Designing a minibinder against a bacterial phosphotyrosine protein phosphatase I domain-containing protein

Target sequence: MNLLAEKHPRRVLVICTGNSCRSQMAQGLINHDLHNMWVAESAGVIASGVNPRAIQVLTELGIDITHHTSKTIDAVIDQPFDLVVTVCDYAKQVCPVFPRAEATYHMPFTDPVFATDLPDDLALPAFREVRDQIRQQLIPFLRDHPQNK

Starting binder: MTEEEIDRLVAEMKAEAARVLREYSDPDEQEELAWEIYERFVERAGDDVEALYRLEILMDEVGFIIKQQRKGNFAMLEYFLQ

In silico complex, binder last:
């Protein structure tokens, strides 16, 4: 399983509006599920802080994102990426051209941030549903993504 | 826009969305009407990033509520409407 650790996995950037929930969960899921194939980063149009519910629902899967930071696109604009994925419509609309990106793709997900301050029995199911949608849609897409475009 | 203006804009959209969710039972009609409401409020927000973000969050909440109703789960709707 670790034989691919000696190679240079492809780099993917996941962008949402706030870099709080969706892109943070995606970064964690990609780095966990596809660690031999992809290294994931995330950014937002604004930096809203890593959402504690996003941390919590990834912890349920054994995925630790407590060291993640919330950051804007400017922090990563000059880094090379094999793929840039926007996960909300606003990010797609305003995302700058990344001069060192090979390709871009759009895969929108619901922002569970609306549920942050709800009681646990409402908040956690909402965050889990979005986490699971990301895992069911984005992970297979990246696993199957052509290595040379 | 000021924070107070954004607060009022978001509250106004929420009130209109709540009325749709309360008065209509067909989730396809709810989605169509909610989208029409959302488009009008996005136009009013213009290029204000914070306003657009907060409207997007509210629309995502409304869409999630409708999706849960399609599955027979009304807990989010009940909380949203009090």
């Amino acid at each position: 399983m670790n034989l691919l650790a000696e190679k240079h996995p492809r780099r993917v950037l996941v962008i949402c509006t706030g870099n709080s929930c969706r892109s943070q969960m995606a970064q964690g899921l990609i780095n966990h599920d596809l660690h031999n194939m992809w290294v994931a980063e995330s950014a937002g149009v604004i930096a809203s802080g890593v959402n504690p519910r996003a941390i919590q629902v990834l912890t349920e899967l054994g995925i630790d994102i407590t060291h993640h930071t919330s950051k804007t696109i400017d922090a990563v604009i000059d880094q090379p990426f094999d793929l840039v994925v926007t996960v909300c419509d606003y990010a797609k609309q305003v995302c700058p051209v990344f001069p060192r990106a090979e390709a871009t793709y759009h895969m929108p997900f619901t922002d569970p941030v609306f549920a942050t301050d709800l009681p646990d029995d409402l908040a956690l199911p909402a965050f889990r549903e979005v986490r699971d949608q990301i895992r069911q849609q984005l992970i297979p897409f990246l696993r199957d993504h052509p290595q040379n475009k | 826009m000021t924070e107070e203006e954004i607060d009022r804009l978001v509250a106004e959209m929420k009130a209109e969305a709540a009325r749709v969710l309360r008065e209509y039972s067909d989730p396809d009609e709810q989605e169509e009407l909610a989208w029409e409401i959302y488009e009008r409020f996005v136009e009013r927000a213009g290029d204000d990033v914070e306003a657009l973000y907060r409207l997007e969050i509210l629309m995502d909440e409304v869409g999630f509520i409708i999706k849960q109703q399609r599955k027979g789960n009304f807990a989010m709707l009940e909380y949203f409407l009090q």

Every structure here is a model, and every gain, loss or tie in binding is computed rather than measured.

1. Q: In the binder's helix 3, Glu61 packs against the target's Phe114. Is E61Y predicted to be a gain, a loss or a wash?

A: A gain. Tyr61 keeps Phe114 and also reaches the target's Leu118, which the binder's Met76 stops touching. An aromatic ring probably suits this hydrophobic patch better than a carboxylate does. This variant becomes the baseline.

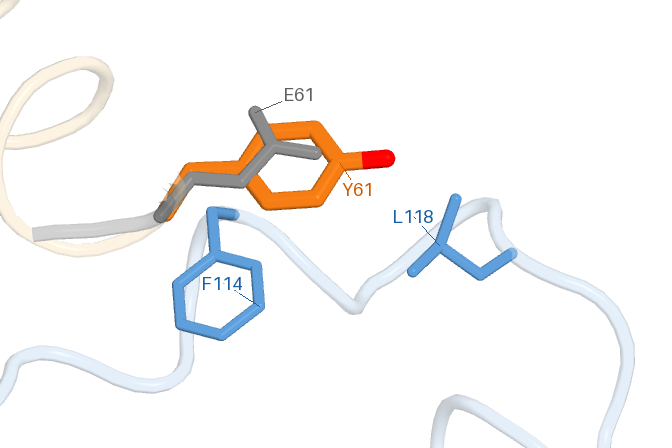
E61Y beside the target's Phe114 and Leu118, with the old side chain gray, the new one orange and target residues blue. In every panel, a dashed line is a polar contact in that particular model; the description keeps to bonds found in a majority of the models.

2. Q: The binder's Tyr53, in helix 3, rests on the target's Thr17, Gly18 and Ile46. Does Y53S compromise binding?

A: Yes, predicted binding is weaker. Ser53 only grazes Thr17, and is presumably too short to cover the loop surface that the ring spanned. Tyr53 stays.

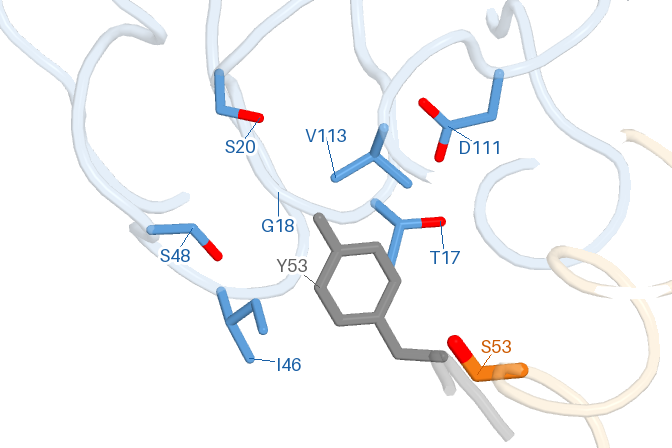
Y53S with the target's Thr17, Gly18 and Ile46.

3. Q: In helix 3, the binder's Ile57 packs against the target's Val113 and Phe114, and its Tyr61 against Phe114 and Leu118. Do I57K and Y61V together strengthen binding?

A: No, the prediction is far worse, and the binder cannot be placed reliably enough to read its contacts. Putting a charge on a hydrophobic patch could hurt, as could removing a ring, but their effects cannot be separated. Both are dropped.

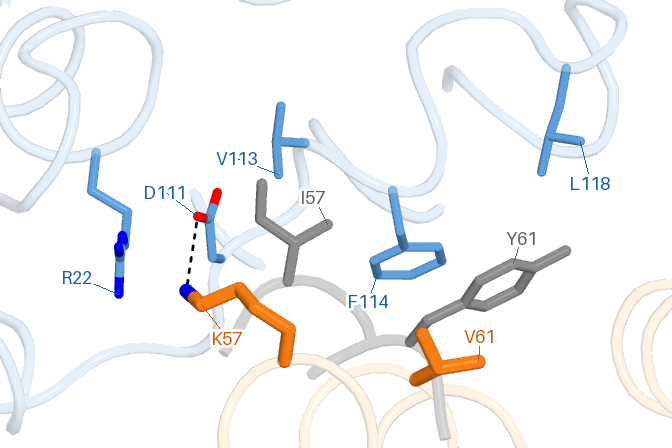
I57K and Y61V with the target's Val113, Phe114 and Leu118.

4. Q: The binder's Phe64, in helix 3, lies against the target's Phe114, Ala126 and Glu129. Quick check on F64I: gain, loss or wash?

A: A large predicted loss. Ile64 touches the same residues plus Thr110, but the binder's Glu56 loses its hydrogen bond to the target's Thr17, and its Lys67 loses a salt bridge to Glu129. A branched side chain may seat the helix differently from a flat ring. Phe64 stays.

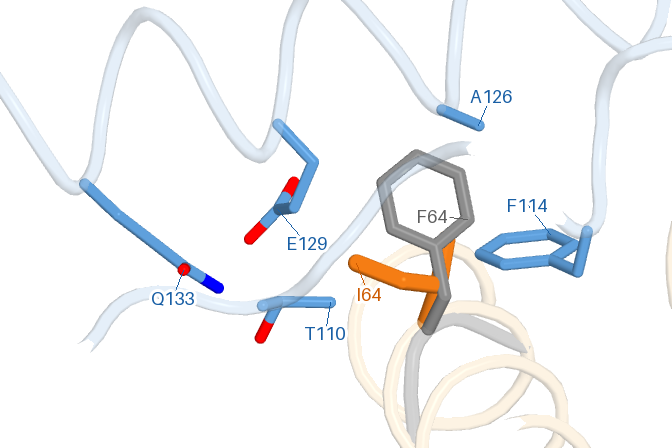
F64I, with the old binder laid onto the new pose, near the target's Thr110, Phe114, Ala126 and Glu129.

5. Q: Lys71, in the binder's helix 3, forms a salt bridge with the target's Glu129. Tell me whether K71A compromises binding.

A: No, predicted binding is intact, although Ala71 has no lasting contact with the target. The bridge may be dispensable because the binder's Lys67 and Gln68 also engage Glu129. The baseline is unchanged.

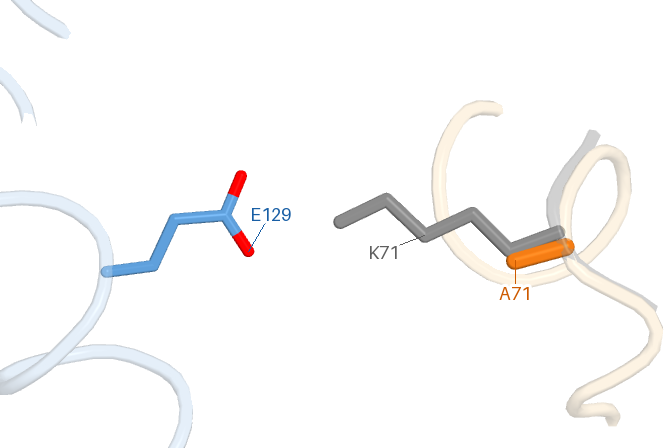
K71A with the target's Glu129.

6. Q: The binder's Asp60, in helix 3, packs on the target's Thr110 and hydrogen-bonds to the backbone of Asp111, close to that residue's negative charge. Next door, the binder's Tyr61 covers Phe114 and Leu118. Does combining D60S and Y61R strengthen binding?

A: No, modelled binding is much weaker. Ser60 keeps the backbone bond and packs on Asp111 but leaves Thr110, while Arg61 retains only Phe114. The binder's Glu56 also now sits near the like-charged Asp111. Lost packing may outweigh any relief from removing Asp60's charge, though neither substitution can be blamed alone. Neither is kept.

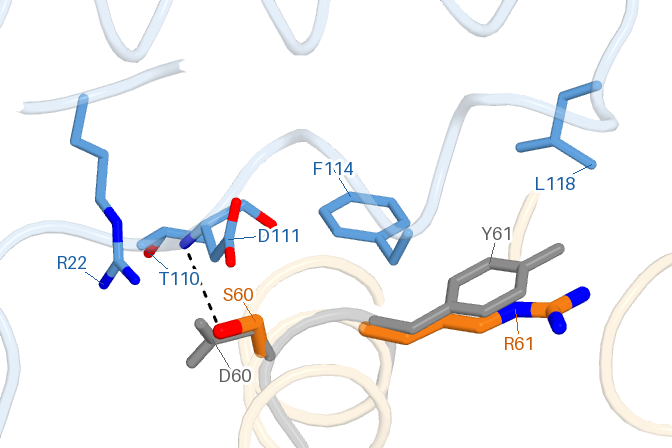
D60S and Y61R with the target's Thr110, Asp111, Phe114 and Leu118.

7. Q: In the binder's helix 3, Glu50 brushes the target's Ile46, while Glu56 hydrogen-bonds to Thr17 and forms a salt bridge with Arg22. Is E50V with E56A a gain, a loss or a wash?

A: A predicted wash. Neither new residue holds a contact. The binder's Val49 and Leu52 leave the target's Tyr90, and Leu52 picks up Val94. This end of the interface seems able to rearrange at little cost. The baseline stands.

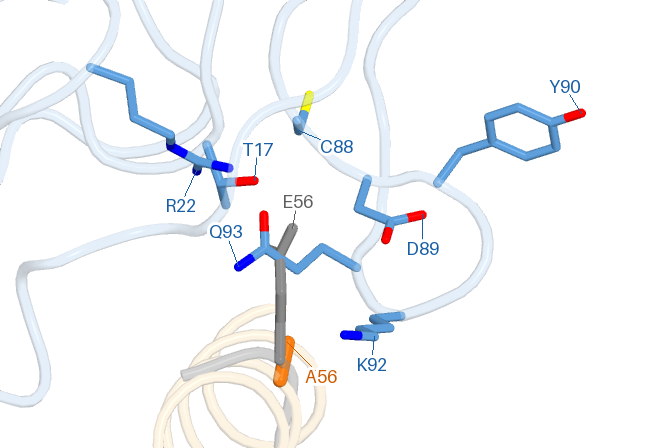
E56A with the target's Thr17, Arg22 and Tyr90.

8. Q: The binder's Val49, in helix 3, packs on the target's Tyr90, and its Met76, in helix 4, on Phe114 and Leu122. Do V49I and M76Y compromise binding?

A: They don't; they are predicted to strengthen it. Ile49 lightly touches Val45, Ile46 and Tyr90. Tyr76 packs against Leu118, Leu122 and Ala126 and hydrogen-bonds to the backbone of Leu122. Tyrosine's mix of ring and hydroxyl plausibly suits that site, but this variant cannot divide the credit. Both substitutions enter the baseline.

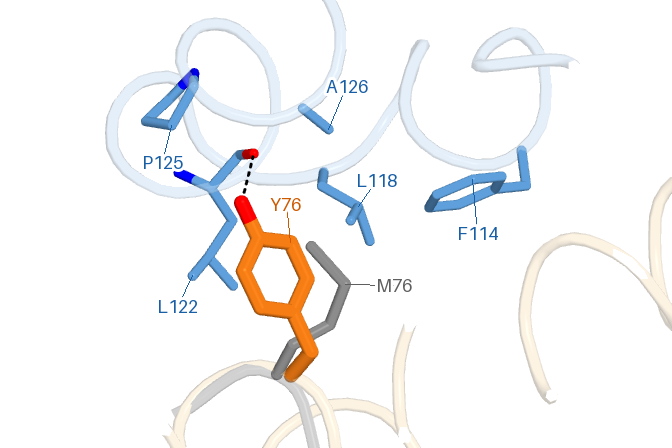
M76Y with the target's Phe114, Leu118, Leu122 and Ala126.

9. Q: The binder's Ile49 now makes glancing contact with the target's Val45, Ile46 and Tyr90. Does I49M strengthen binding?

A: No, predicted binding stays about the same. Met49 just brushes Tyr90. With so little contact either way, the choice between these hydrophobic side chains probably matters little. Ile49 stays.

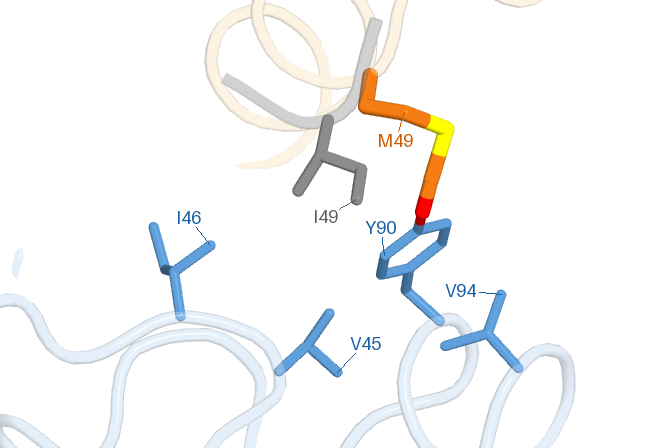
I49M with the target's Val45, Ile46 and Tyr90.

10. Q: Tyr79, in the binder's helix 4, packs against the target's Leu118, Pro119 and Leu122. Quick check on Y79Q: gain, loss or wash?

A: A wash in the model. Gln79 keeps both leucines but not Pro119, and the binder's Tyr61 loses Leu118. Glutamine's methylene groups may supply enough packing here without a ring. The baseline keeps Tyr79.

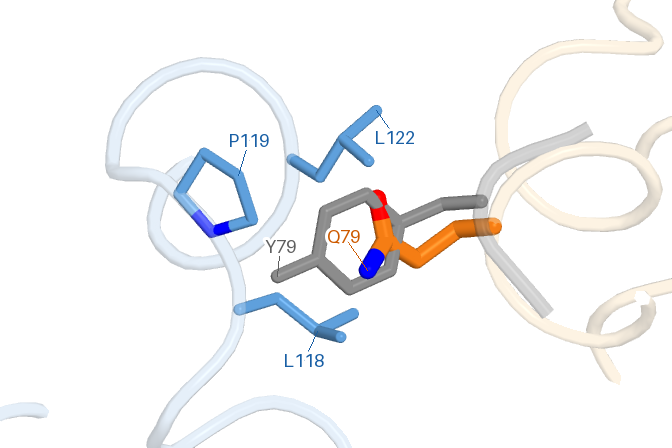
Y79Q with the target's Leu118, Pro119 and Leu122.

11. Q: The binder's Glu56, in helix 3, hydrogen-bonds to the target's Thr17, and its Ala75, in helix 4, skims Leu122. Tell me whether E56P with A75M compromises binding.

A: No, computed binding holds. Pro56 makes no stable contact, while Met75 packs on Leu122. The binder's Leu52 loses the target's Tyr90, and its Tyr53 loses Gly18. Proline usually strains a helix, so the added packing might mask a cost, or both effects might be small. Neither substitution is carried forward.

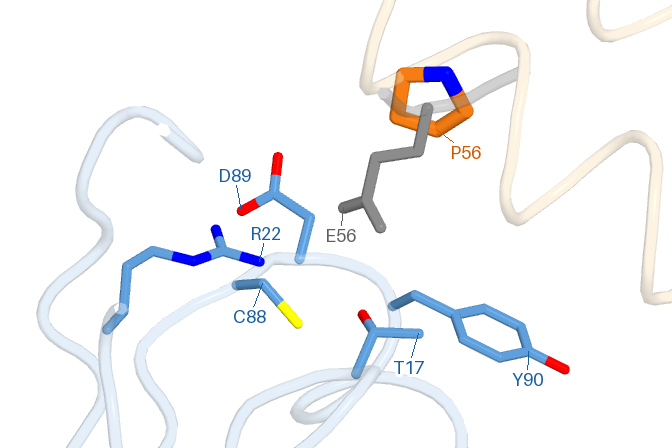
E56P with the target's Thr17, Arg22 and Tyr90.

12. Q: E56D shortens the binder's acidic side chain that hydrogen-bonds to the target's Thr17. Does it strengthen binding?

A: No, the prediction is about level. Asp56 loses the bond and only grazes the target's Tyr90, and the binder's Leu52 and Tyr53 again lose Tyr90 and Gly18, respectively. Together with the alanine and proline variants, this suggests that the Thr17 bond contributes little. Glu56 stays.

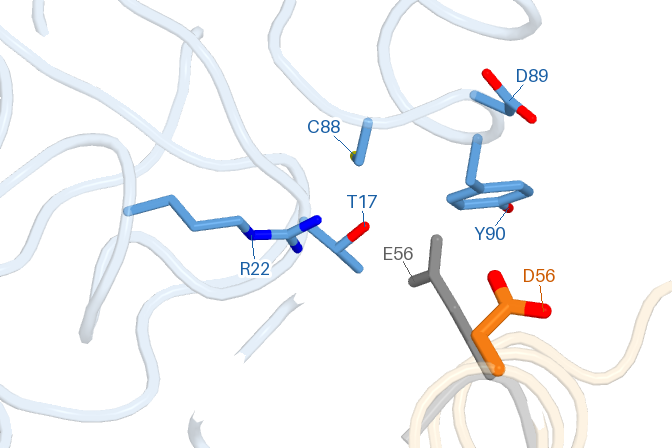
E56D with the target's Thr17, Arg22 and Tyr90.

13. Q: Gln68, in the binder's helix 3, hydrogen-bonds to the target's Glu129. Is Q68S a gain, a loss or a wash?

A: A predicted wash. Ser68 has no persistent contact. Elsewhere, the binder's Ile49 settles onto the target's Val45 and Tyr90, and its Tyr76 loses Ala126. As with Lys71, the other partners of Glu129 probably suffice. The baseline is unchanged.

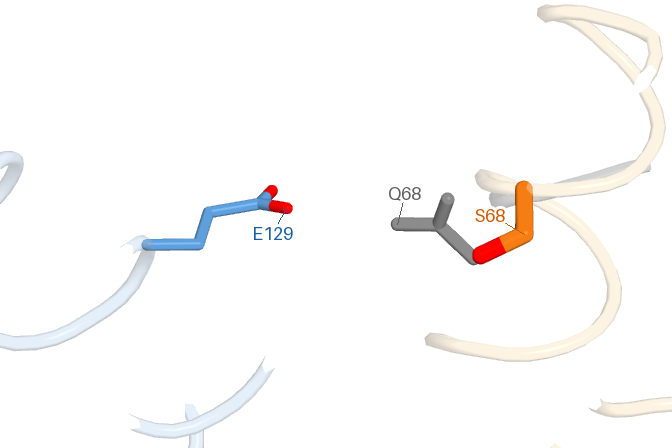
Q68S with the target's Glu129.

14. Q: The binder's Tyr76, in helix 4, packs on the target's Leu118, Leu122 and Ala126 and bonds to the Leu122 backbone. Does Y76I compromise binding?

A: Yes, predicted binding falls sharply. Ile76 touches only Leu118, and the binder's Gln68 loses its bond to the target's Glu129. New packing by the binder's Ile49 and Lys67 does not make up for it. Hydrophobicity alone seems insufficient: the site probably rewards tyrosine's reach, its hydrogen bond or both. Tyr76 stays.

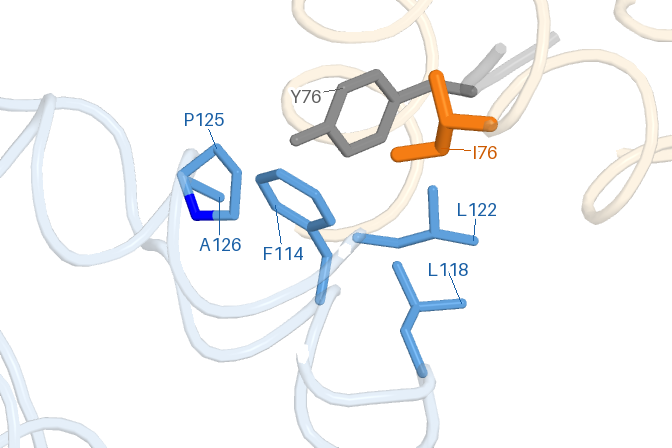
Y76I with the target's Leu118, Leu122 and Ala126.

15. Q: The binder's Asp60 packs on the target's Thr110 and bonds to the Asp111 backbone, while its Tyr76 spans Leu118, Leu122 and Ala126 and bonds to the Leu122 backbone. Do D60E and Y76L strengthen binding?

A: No, the modelled result is far weaker. Glu60 keeps only Thr110 and Leu76 only Leu122, so both backbone hydrogen bonds disappear, along with the bond from the binder's Glu56 to Thr17. Given Y76I, losing the tyrosine could be enough, which leaves the effect of D60E uncertain. Both are dropped.

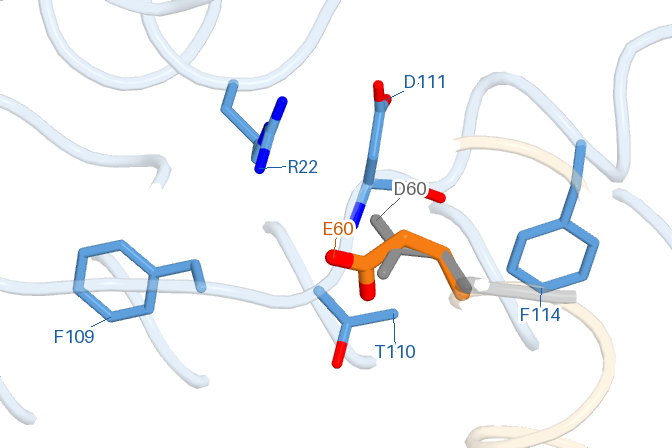
D60E with the target's Thr110, Asp111 and Phe114.

16. Q: Lys67, in the binder's helix 3, forms a salt bridge with the target's Glu129. Quick check on K67H: gain, loss or wash?

A: A wash, by prediction. His67 hydrogen-bonds to Glu129 instead, so a polar partner appears to serve about as well as the salt bridge. The baseline keeps Lys67.

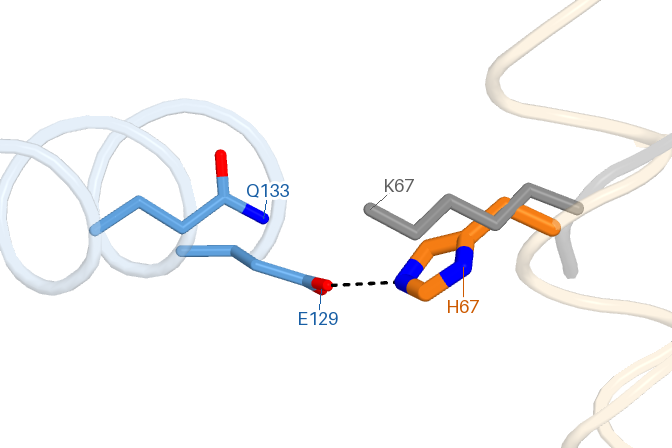
K67H with the target's Glu129 and Gln133.

The best design overall is variant 8, which carries V49I, E61Y and M76Y. It is predicted to bind better than the starting binder, and its interface is modelled with confidence.

Final binder: MTEEEIDRLVAEMKAEAARVLREYSDPDEQEELAWEIYERFVERAGDDIEALYRLEILMDYVGFIIKQQRKGNFAYLEYFLQ

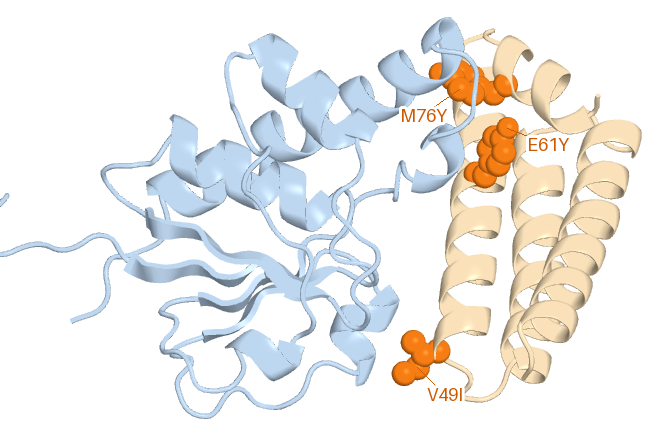
The final complex, with the target pale blue, the binder pale orange and the side chains that differ from the start shown as orange spheres.

What does this target want from a binder? The predictions favor aromatic side chains on the hydrophobic surface formed by its Phe114, Leu118, Leu122 and Ala126. On the binder, that means Tyr61, Phe64 and Tyr76, the last also bonding to the target's backbone, with Tyr53 covering the loops at the target's Thr17, Gly18 and Ile46. The binder's Ile57 and Asp60 are prudent to keep, for nonpolar packing and a backbone hydrogen bond respectively, although they were changed only alongside other substitutions.

The predictions are more forgiving at binder positions 49, 50, 56, 75 and 79, and at 67, 68 and 71, where any one of the partners of the target's Glu129 can change. They argue against shrinking Tyr53 to serine, trading the ring at 64 or 76 for a branched aliphatic side chain, or giving up Tyr61 together with Ile57 or Asp60.